Client: The target is an SRPBCC family protein from Sphingopyxis, possibly a single domain of it, and the starting design is a helical minibinder of 85 residues.

Target: MAPDHQAAEAGSTDVMDVQAEFSIEIDAPCSVVWEKVVNLADRPTLKSFSPLTGNWPSETASALVVMDKGTDMIRTETVVKMVPGERFLLKVEAPDSGILAWLDHRIRSSARGSELTMSVIVSVKAPDASIDREAYIAATIDALEQTLTGYRAKVAERI

Starting binder: KRREILRFLESIYDSLSPEEREKFDKIIPPELLKKLKERVAKGDEEDERDRRFFRFLYRIIRALIDKLPPEKREEFKRELDELFQ

Folding the sequences together gives this model.
Amino acid sequence: MAPDHQAAEAGSTDVMDVQAEFSIEIDAPCSVVWEKVVNLADRPTLKSFSPLTGNWPSETASALVVMDKGTDMIRTETVVKMVPGERFLLKVEAPDSGILAWLDHRIRSSARGSELTMSVIVSVKAPDASIDREAYIAATIDALEQTLTGYRAKVAERI
Amino acid sequence: KRREILRFLESIYDSLSPEEREKFDKIIPPELLKKLKERVAKGDEEDERDRRFFRFLYRIIRALIDKLPPEKREEFKRELDELFQ
């Protein structure tokens, strides 16, 4: 008889991890794209924001953000890394949904102006059992594409 | 205890001038107040999601007190910390 070693795994929580990425071309210099990316007021699908600490977009700055997407998502965003004209990395916390995310923006020169890439790593604690991981990834990619398309439109309005 | 948090926010609001109240209203979004009221209506039953929400709320309220006139900050911070022990 095997000894009883079926004890529940200690410290294990039900967590779903997802990665997604999307890129677009924007017909504008990197500095122009950068100014839109770091300005909360220019964020596509934003409903409102309230600065909490620091001076956005400086590193460690934080804000309370409400996104206008489906149910109103309330989250905090904190600037983790900021390299002007190149990279903007945010830590995103949405407690009602059990979400912790790392939302990254990278900008590089391209033949037609700039390439803006958004990528996200999402951890969802205790996800609803009905959530399909592949559907979640697809929806995340769609949200990134919508946001990137919004930034391209905002840049075009400048002209 | 949840109702006490609502009363605390009301007491901050009542202590402010009309101009300060207008600024305070811009800082606390209606969506956050809605979620707090939903949790109060739910009662005192707590699960892990409720605990995460109230830790999140504490951080926000603490940061907002620092935006008040300096003479009002110390007492409100003490009251907040007593509330969230």

What is the site like?

Consultant: It is mostly strands, where the target's hydrophobic Leu52, Leu64, Val66 and Ile74 lie near Thr76 and the charged Lys47 and Glu93. A short helical stretch adds Pro95 and Asp96. All structures and effects on binding here are computed predictions, not measurements.

Client: What about a binder with valine in place of Ile27 and tyrosine in place of Phe56? Ile27 makes a backbone hydrogen bond to the target's Ser50, and Phe56 rests on its Ile74, Arg75, Thr76 and Pro95.

Consultant: The pair is predicted to weaken binding, and the start remains the incumbent, meaning the best design so far. The mutant cannot be placed reliably on the target, and neither mutation can be singled out.

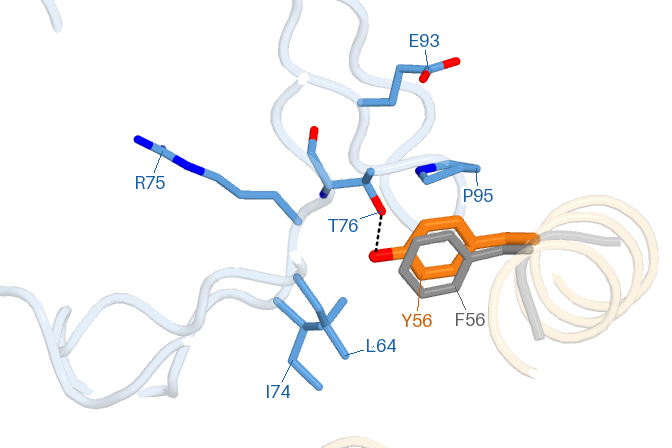
Tyrosine in place of Phe56 near the target's Ile74, Thr76 and Pro95, with the old side chain gray, the new one orange and target residues blue. These views use one predicted model apiece and draw its polar contacts as dashes; the discussion ignores those that don't recur across predictions.

Client: And arginine in place of Lys35, which touches the target's Ile74 and forms a salt bridge with its Asp96?

Consultant: Predicted binding is essentially unchanged, so lysine stays. Arginine keeps the same contacts, probably because it too carries a positive charge on a long chain.

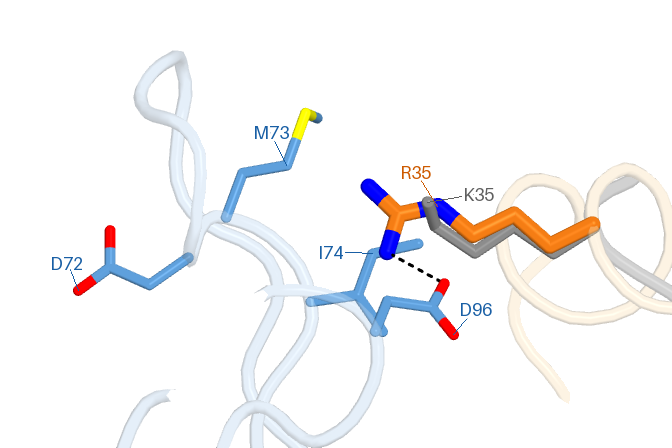
Arginine in place of Lys35, beside the target's Ile74 and Asp96.

Client: Take arginine in place of Glu31. The glutamate pairs with the target's Lys47 and touches Val66 and Ile74, close to the like-charged Asp72.

Consultant: This is predicted to impair binding severely and is dropped. No dependable bound arrangement emerges. Reversing the charge presumably turns attraction to Lys47 into repulsion, which Asp72 cannot offset.

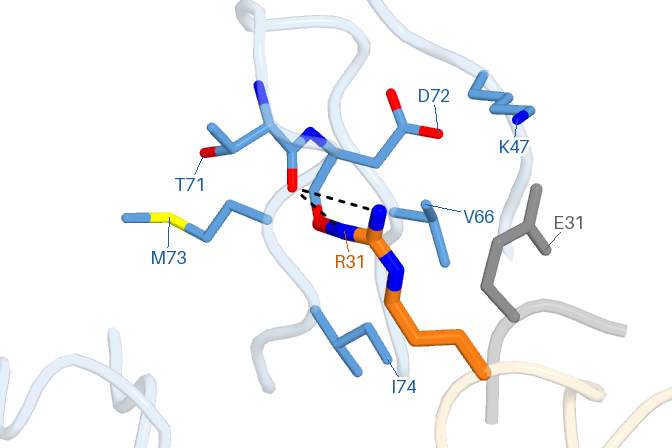
Arginine in place of Glu31, with the target's Lys47, Val66, Asp72 and Ile74.

Client: What of tryptophan in place of Phe56, the ring lying on the target's Ile74, Arg75, Thr76 and Pro95?

Consultant: It comes out far ahead in the prediction and becomes the incumbent. Tryptophan trades Ile74 for Leu64 and hydrogen-bonds to Thr76. The binder's Phe53 now reaches the target's Asp96, and its Ile60 reaches Thr76, though its Arg49 and Arg52 lose hydrogen bonds to the target backbone. The broader ring, with its NH donor, likely suits a patch mixing hydrophobic and polar groups.

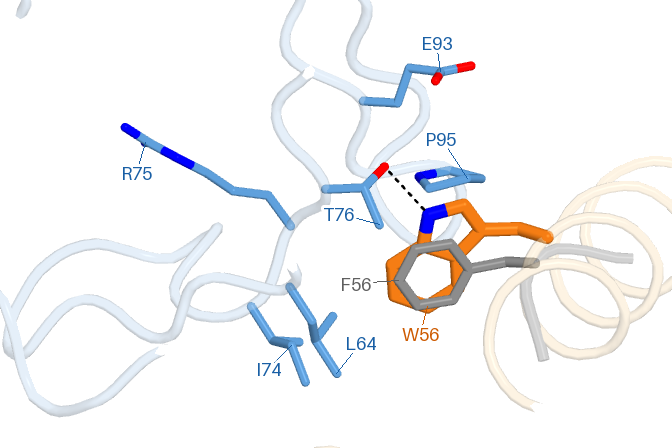
Tryptophan in place of Phe56, among the target's Leu64, Arg75, Thr76 and Pro95.

Client: Suppose we put methionine in place of Lys35, the binder residue that touches the target's Ile74 and pairs with Asp96.

Consultant: The prediction is about level, and lysine is retained. Methionine touches both residues without the salt bridge, and the binder's Phe53 loses contact with Asp96. That exposed bridge may contribute little in this design.

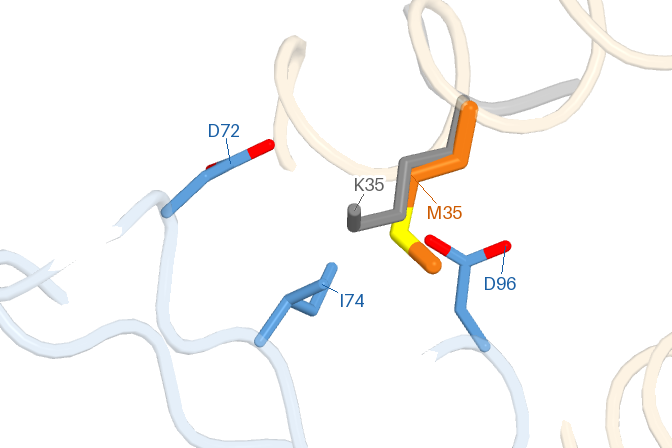
Methionine in place of Lys35, near the target's Ile74 and Asp96.

Client: How about glutamate in place of Ile28, a binder loop residue with no lasting target contact?

Consultant: Predicted binding hardly moves, so the incumbent stands. Glutamate only grazes the target's Ser50, probably too peripheral a contact to matter.

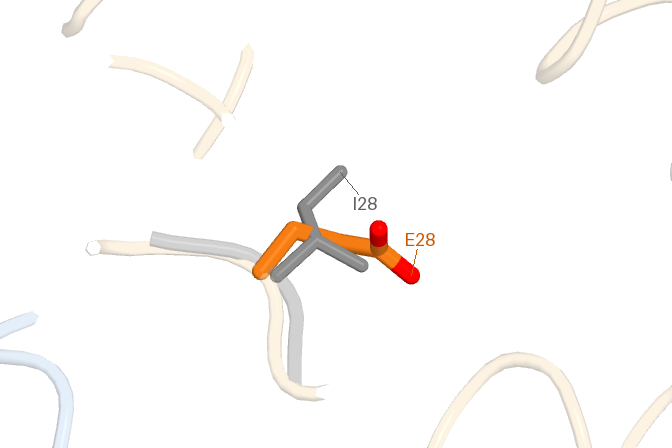
Glutamate in place of Ile28, with no target residue near enough to show.

Client: Consider valine in place of Trp56, which covers the target's Leu64, Arg75, Thr76 and Pro95 and hydrogen-bonds to Thr76.

Consultant: That mutant is predicted to bind much more weakly, so tryptophan stays. Its position on the target becomes uncertain. Valine is probably too small to span the patch, and its side chain cannot hydrogen-bond.

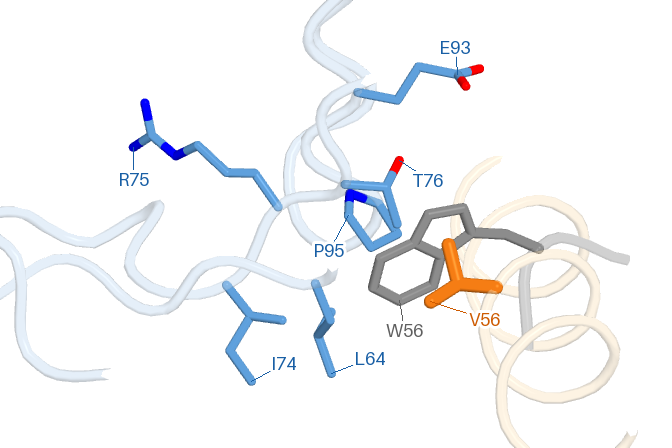
Valine in place of Trp56, with the target's Leu64, Thr76 and Pro95.

Client: What about alanine in place of Glu31 with asparagine in place of Leu32? Glu31 pairs with the target's Lys47 and touches Val66, while Leu32 leans on Ile74.

Consultant: Together they come out far behind in the prediction and are discarded. There is no trustworthy model of the complex. Losing the salt bridge or making a hydrophobic contact polar could each be responsible.

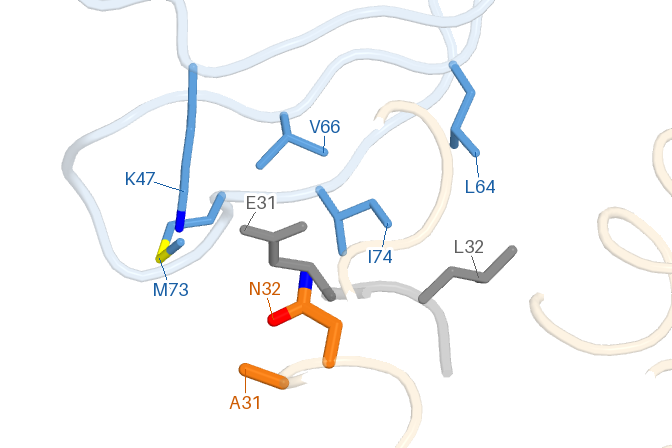
Alanine in place of Glu31 and asparagine in place of Leu32, overlaid on the earlier pose near the target's Lys47, Val66 and Ile74.

Client: And tryptophan in place of the binder's Arg52, which lies against the target's Lys125, positive beside positive?

Consultant: This is predicted to strengthen binding, giving a new incumbent. Tryptophan hydrogen-bonds to the target's Glu93 and contacts Pro95, Gly98, Ile99, Leu100 and Lys125. The binder's Arg49 also meets Gly98, while its Glu31 comes against the like-charged Asp72. The gain plausibly reflects relieved repulsion and a broad ring covering a largely nonpolar surface.

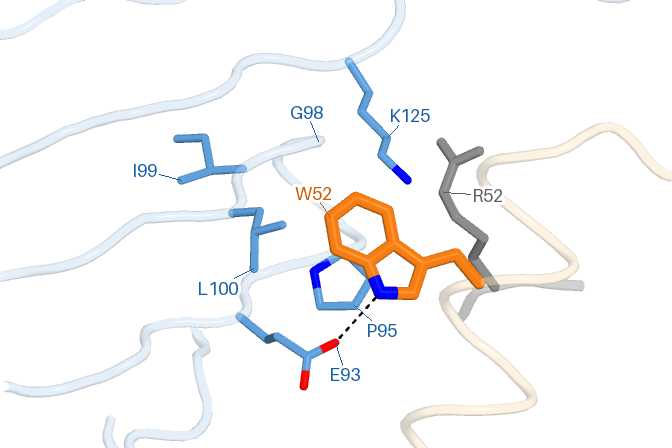
Tryptophan in place of Arg52, beside the target's Glu93, Pro95, Leu100 and Lys125.

Client: What about glycine in place of Asp44 and glutamine in place of Lys77? Neither binder residue touches the target consistently.

Consultant: The mutant is predicted to bind more tightly, and both mutations are carried forward. Neither new residue holds a target contact. The binder's Ile27 and Lys67 actually lose hydrogen bonds to the target's Ser50 and Pro51, and its Pro29 leaves Val66. The contacts do not explain the gain, and neither mutation can claim it alone.

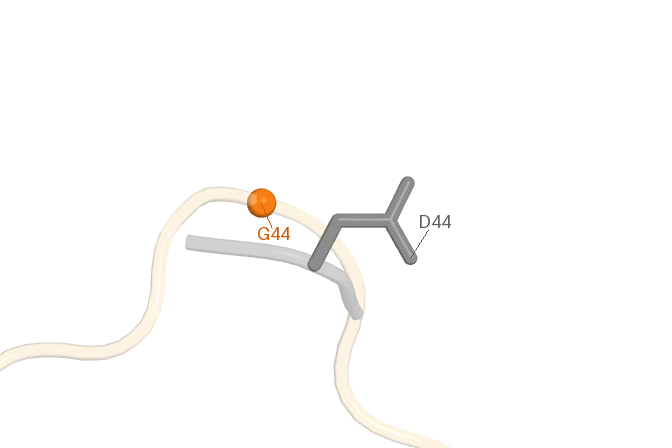
Glycine in place of Asp44, with the old binder overlaid on the new pose and no target residue close enough to draw.

Client: Take methionine in place of Lys35 plus arginine in place of Glu38. Lys35 now touches and pairs with the target's Asp96, and Glu38 has no regular partner.

Consultant: The combination is predicted to impair binding and is not kept. Methionine meets Ile74 and Asp96 without a salt bridge, and Arg38 just brushes Asp96. The binder's Ile27 and Pro29 recover their contacts, and its Arg39 hydrogen-bonds to the Asp96 backbone, apparently without compensating.

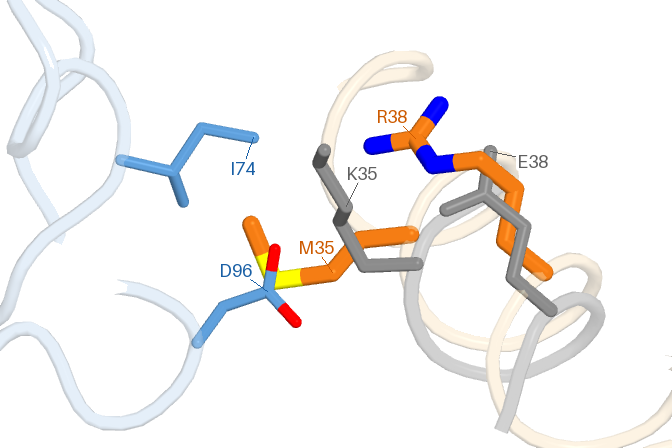
Methionine in place of Lys35 and arginine in place of Glu38, near the target's Ile74 and Asp96.

Client: And methionine in place of Lys35, the partner of the target's Asp96, with glutamine in place of the binder's Asp66, which has no stable contact?

Consultant: It comes out behind in the prediction, leaving the incumbent as it is. Methionine again lacks the bridge, and Gln66 stays clear of the target. The binder's Pro29 regains the target's Val66, but its Arg49 loses Pro95 and its Trp56 loses Glu93, which may contribute.

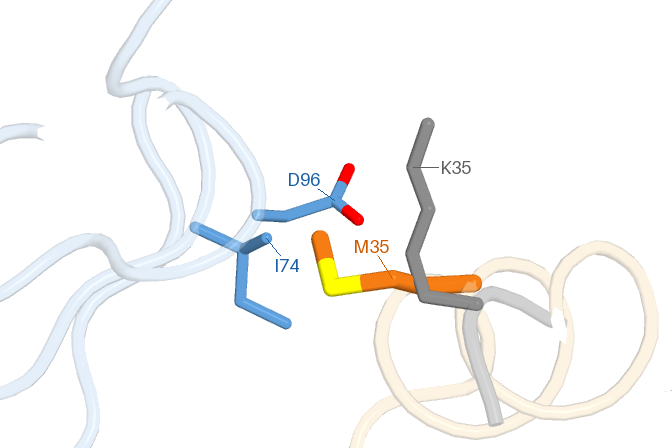
Methionine in place of Lys35, shown with the target's Ile74 and Asp96.

Client: What if methionine in place of Lys35, at that same Asp96 contact, accompanies threonine in place of the binder's Asp47, a loop residue with no steady partner?

Consultant: This is also predicted to weaken binding and is set aside. Thr47 finds no partner, methionine touches the target's Ile74 and Asp96, and the binder's Trp52 adds contact with Glu93. The shared methionine suggests the bridge matters more in this incumbent. Still, it was neutral alone earlier, so the accompanying mutations cannot be cleared.

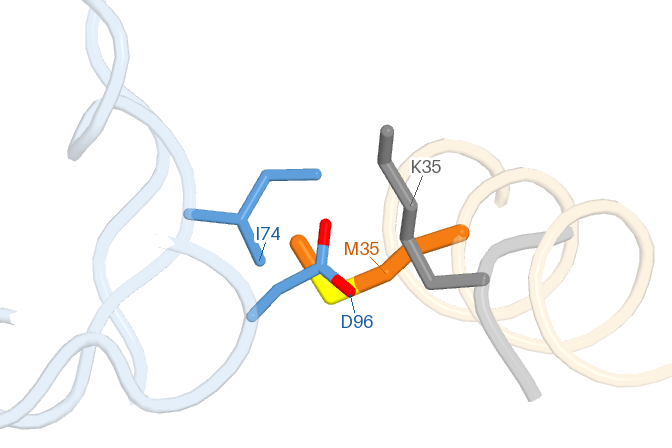
Methionine in place of Lys35, alongside the target's Ile74 and Asp96.

Client: Consider phenylalanine in place of Trp52 and arginine in place of Lys67. Trp52 hydrogen-bonds to the target's Glu93 and covers Pro95, Gly98, Ile99 and Leu100. Lys67 rests on the target's Leu52.

Consultant: The mutant is predicted to bind more weakly, so both incumbent residues stay. Phenylalanine covers similar ground and reaches Lys125, but loses Leu100 and the hydrogen bond. Arg67 adds hydrogen bonds to the target backbone at Pro51 and Leu52, and the binder's Arg49 shifts from Pro95 to Ser97. Losing tryptophan's size and donor is a plausible cause, though it is not isolated.

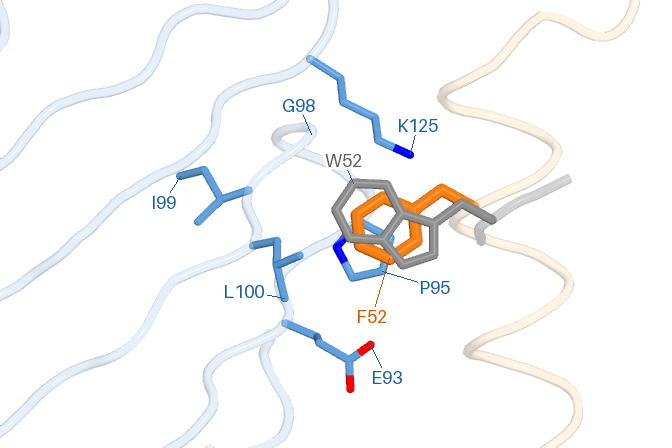
Phenylalanine in place of Trp52, with the target's Glu93, Pro95, Leu100 and Lys125.

Client: What of leucine in place of Glu48 and aspartate in place of Arg49? Glu48 has no lasting contact. Arg49 lies on the target's Pro95 and Gly98 and hydrogen-bonds to the backbone of Asp96 and Lys125.

Consultant: Binding is predicted to weaken, and neither is adopted. Leucine only skims the target's Gly11, and aspartate its Lys125. Aspartate cannot donate to backbone carbonyls and brings negative charge toward Asp96, which may explain it, though leucine could contribute.

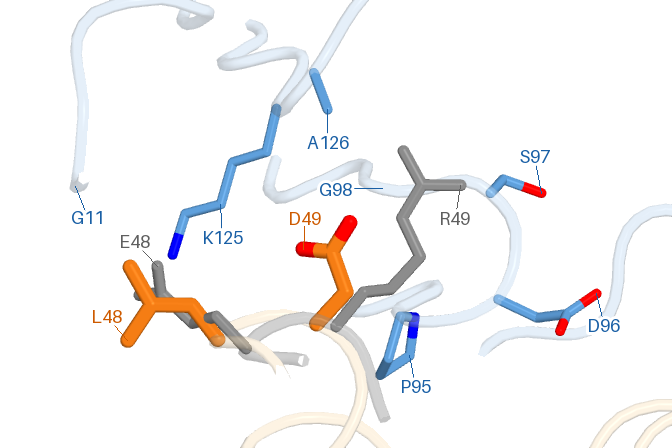
Leucine in place of Glu48 and aspartate in place of Arg49, near the target's Gly11, Asp96 and Lys125.

Client: And alanine in place of Glu48, that uncommitted binder residue, alone?

Consultant: The prediction is about even, and the incumbent holds. Alanine has only a faint contact with the target's Glu9, so the glutamate seems dispensable.

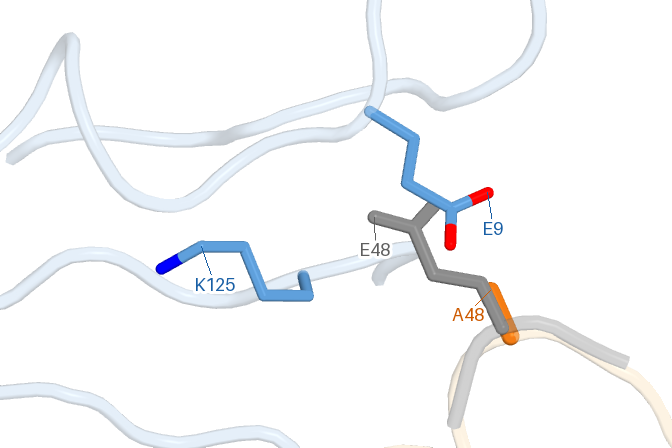
Alanine in place of Glu48, with the target's Glu9 and Lys125.

Client: How about aspartate in place of Glu31 with tyrosine in place of Phe53? Glu31 pairs with the target's Lys47 and touches Val66, Asp72 and Ile74. Phe53 touches Asp96.

Consultant: The pair is predicted to impair binding greatly and is rejected. Aspartate keeps the bridge and Ile74 but loses Val66, and remains near Asp72. Tyrosine moves to Pro95, and the binder's Lys35 sits less closely on Asp96, though its Ile27, Pro29 and Trp52 gain contacts. Either the shorter acid or the added hydroxyl might fit poorly.

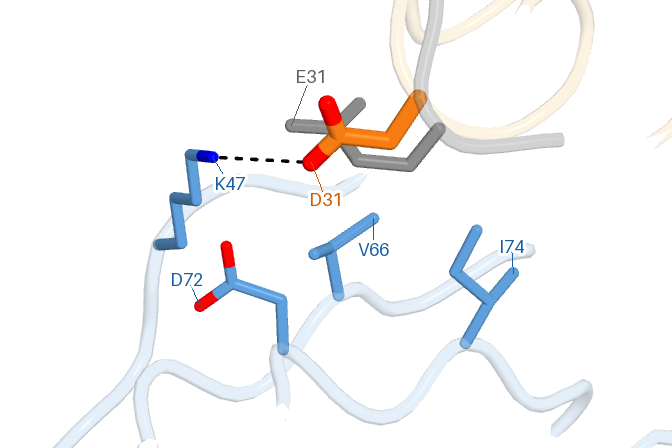
Aspartate in place of Glu31, among the target's Lys47, Val66, Asp72 and Ile74.

Client: What about asparagine in place of Arg49, which touches the target's Pro95 and Gly98 and bonds to the backbone of Asp96 and Lys125?

Consultant: Predicted binding stays much the same, and arginine remains. Asparagine instead hydrogen-bonds to the Pro95 backbone, suggesting that a neutral donor can suffice here.

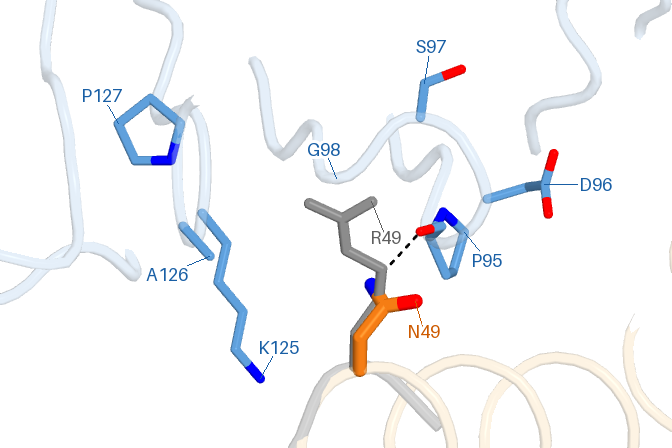
Asparagine in place of Arg49, near the target's Pro95, Asp96 and Lys125.

Client: Which design is best overall?

Consultant: The one with tryptophan in place of both Phe56 and Arg52, glycine in place of Asp44 and glutamine in place of Lys77. It comes out far ahead of the start in the prediction, with a confidently modelled interface.

Final binder: KRREILRFLESIYDSLSPEEREKFDKIIPPELLKKLKERVAKGGEEDERDRWFFRWLYRIIRALIDKLPPEKREEFQRELDELFQ

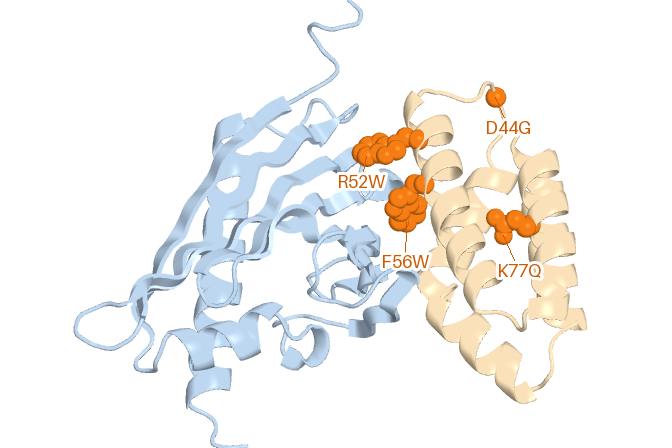
The final complex, with the target pale blue, the binder pale orange and side chains that differ from the start as orange spheres.

Client: So what does this target want from a binder?

Consultant: The predictions favor large rings that can also hydrogen-bond. Tryptophan at binder position 56 spans the target's Leu64, Thr76 and Pro95, and tryptophan at 52 covers Pro95 through Leu100 while bonding to Glu93. They also favor glutamate at 31, facing the target's Lys47.

Around these, the modelled binder sets hydrophobic Pro29, Leu32, Ile60 and Ala63 against the target's Leu52, Leu64 and Ile74. Its Lys35 and Arg39 pair with the target's Asp96, and its Arg59 with Glu93, though most of these supporting residues are never varied alone. A positive charge at 35 is the safer choice, and arginine or asparagine serves at 49.

The predictions argue against a small side chain at 56 and a positive one at 31 or 52. With less certainty, since the mutations came in pairs, they also disfavor shortening Glu31, a polar residue at 32 and an acid at 49.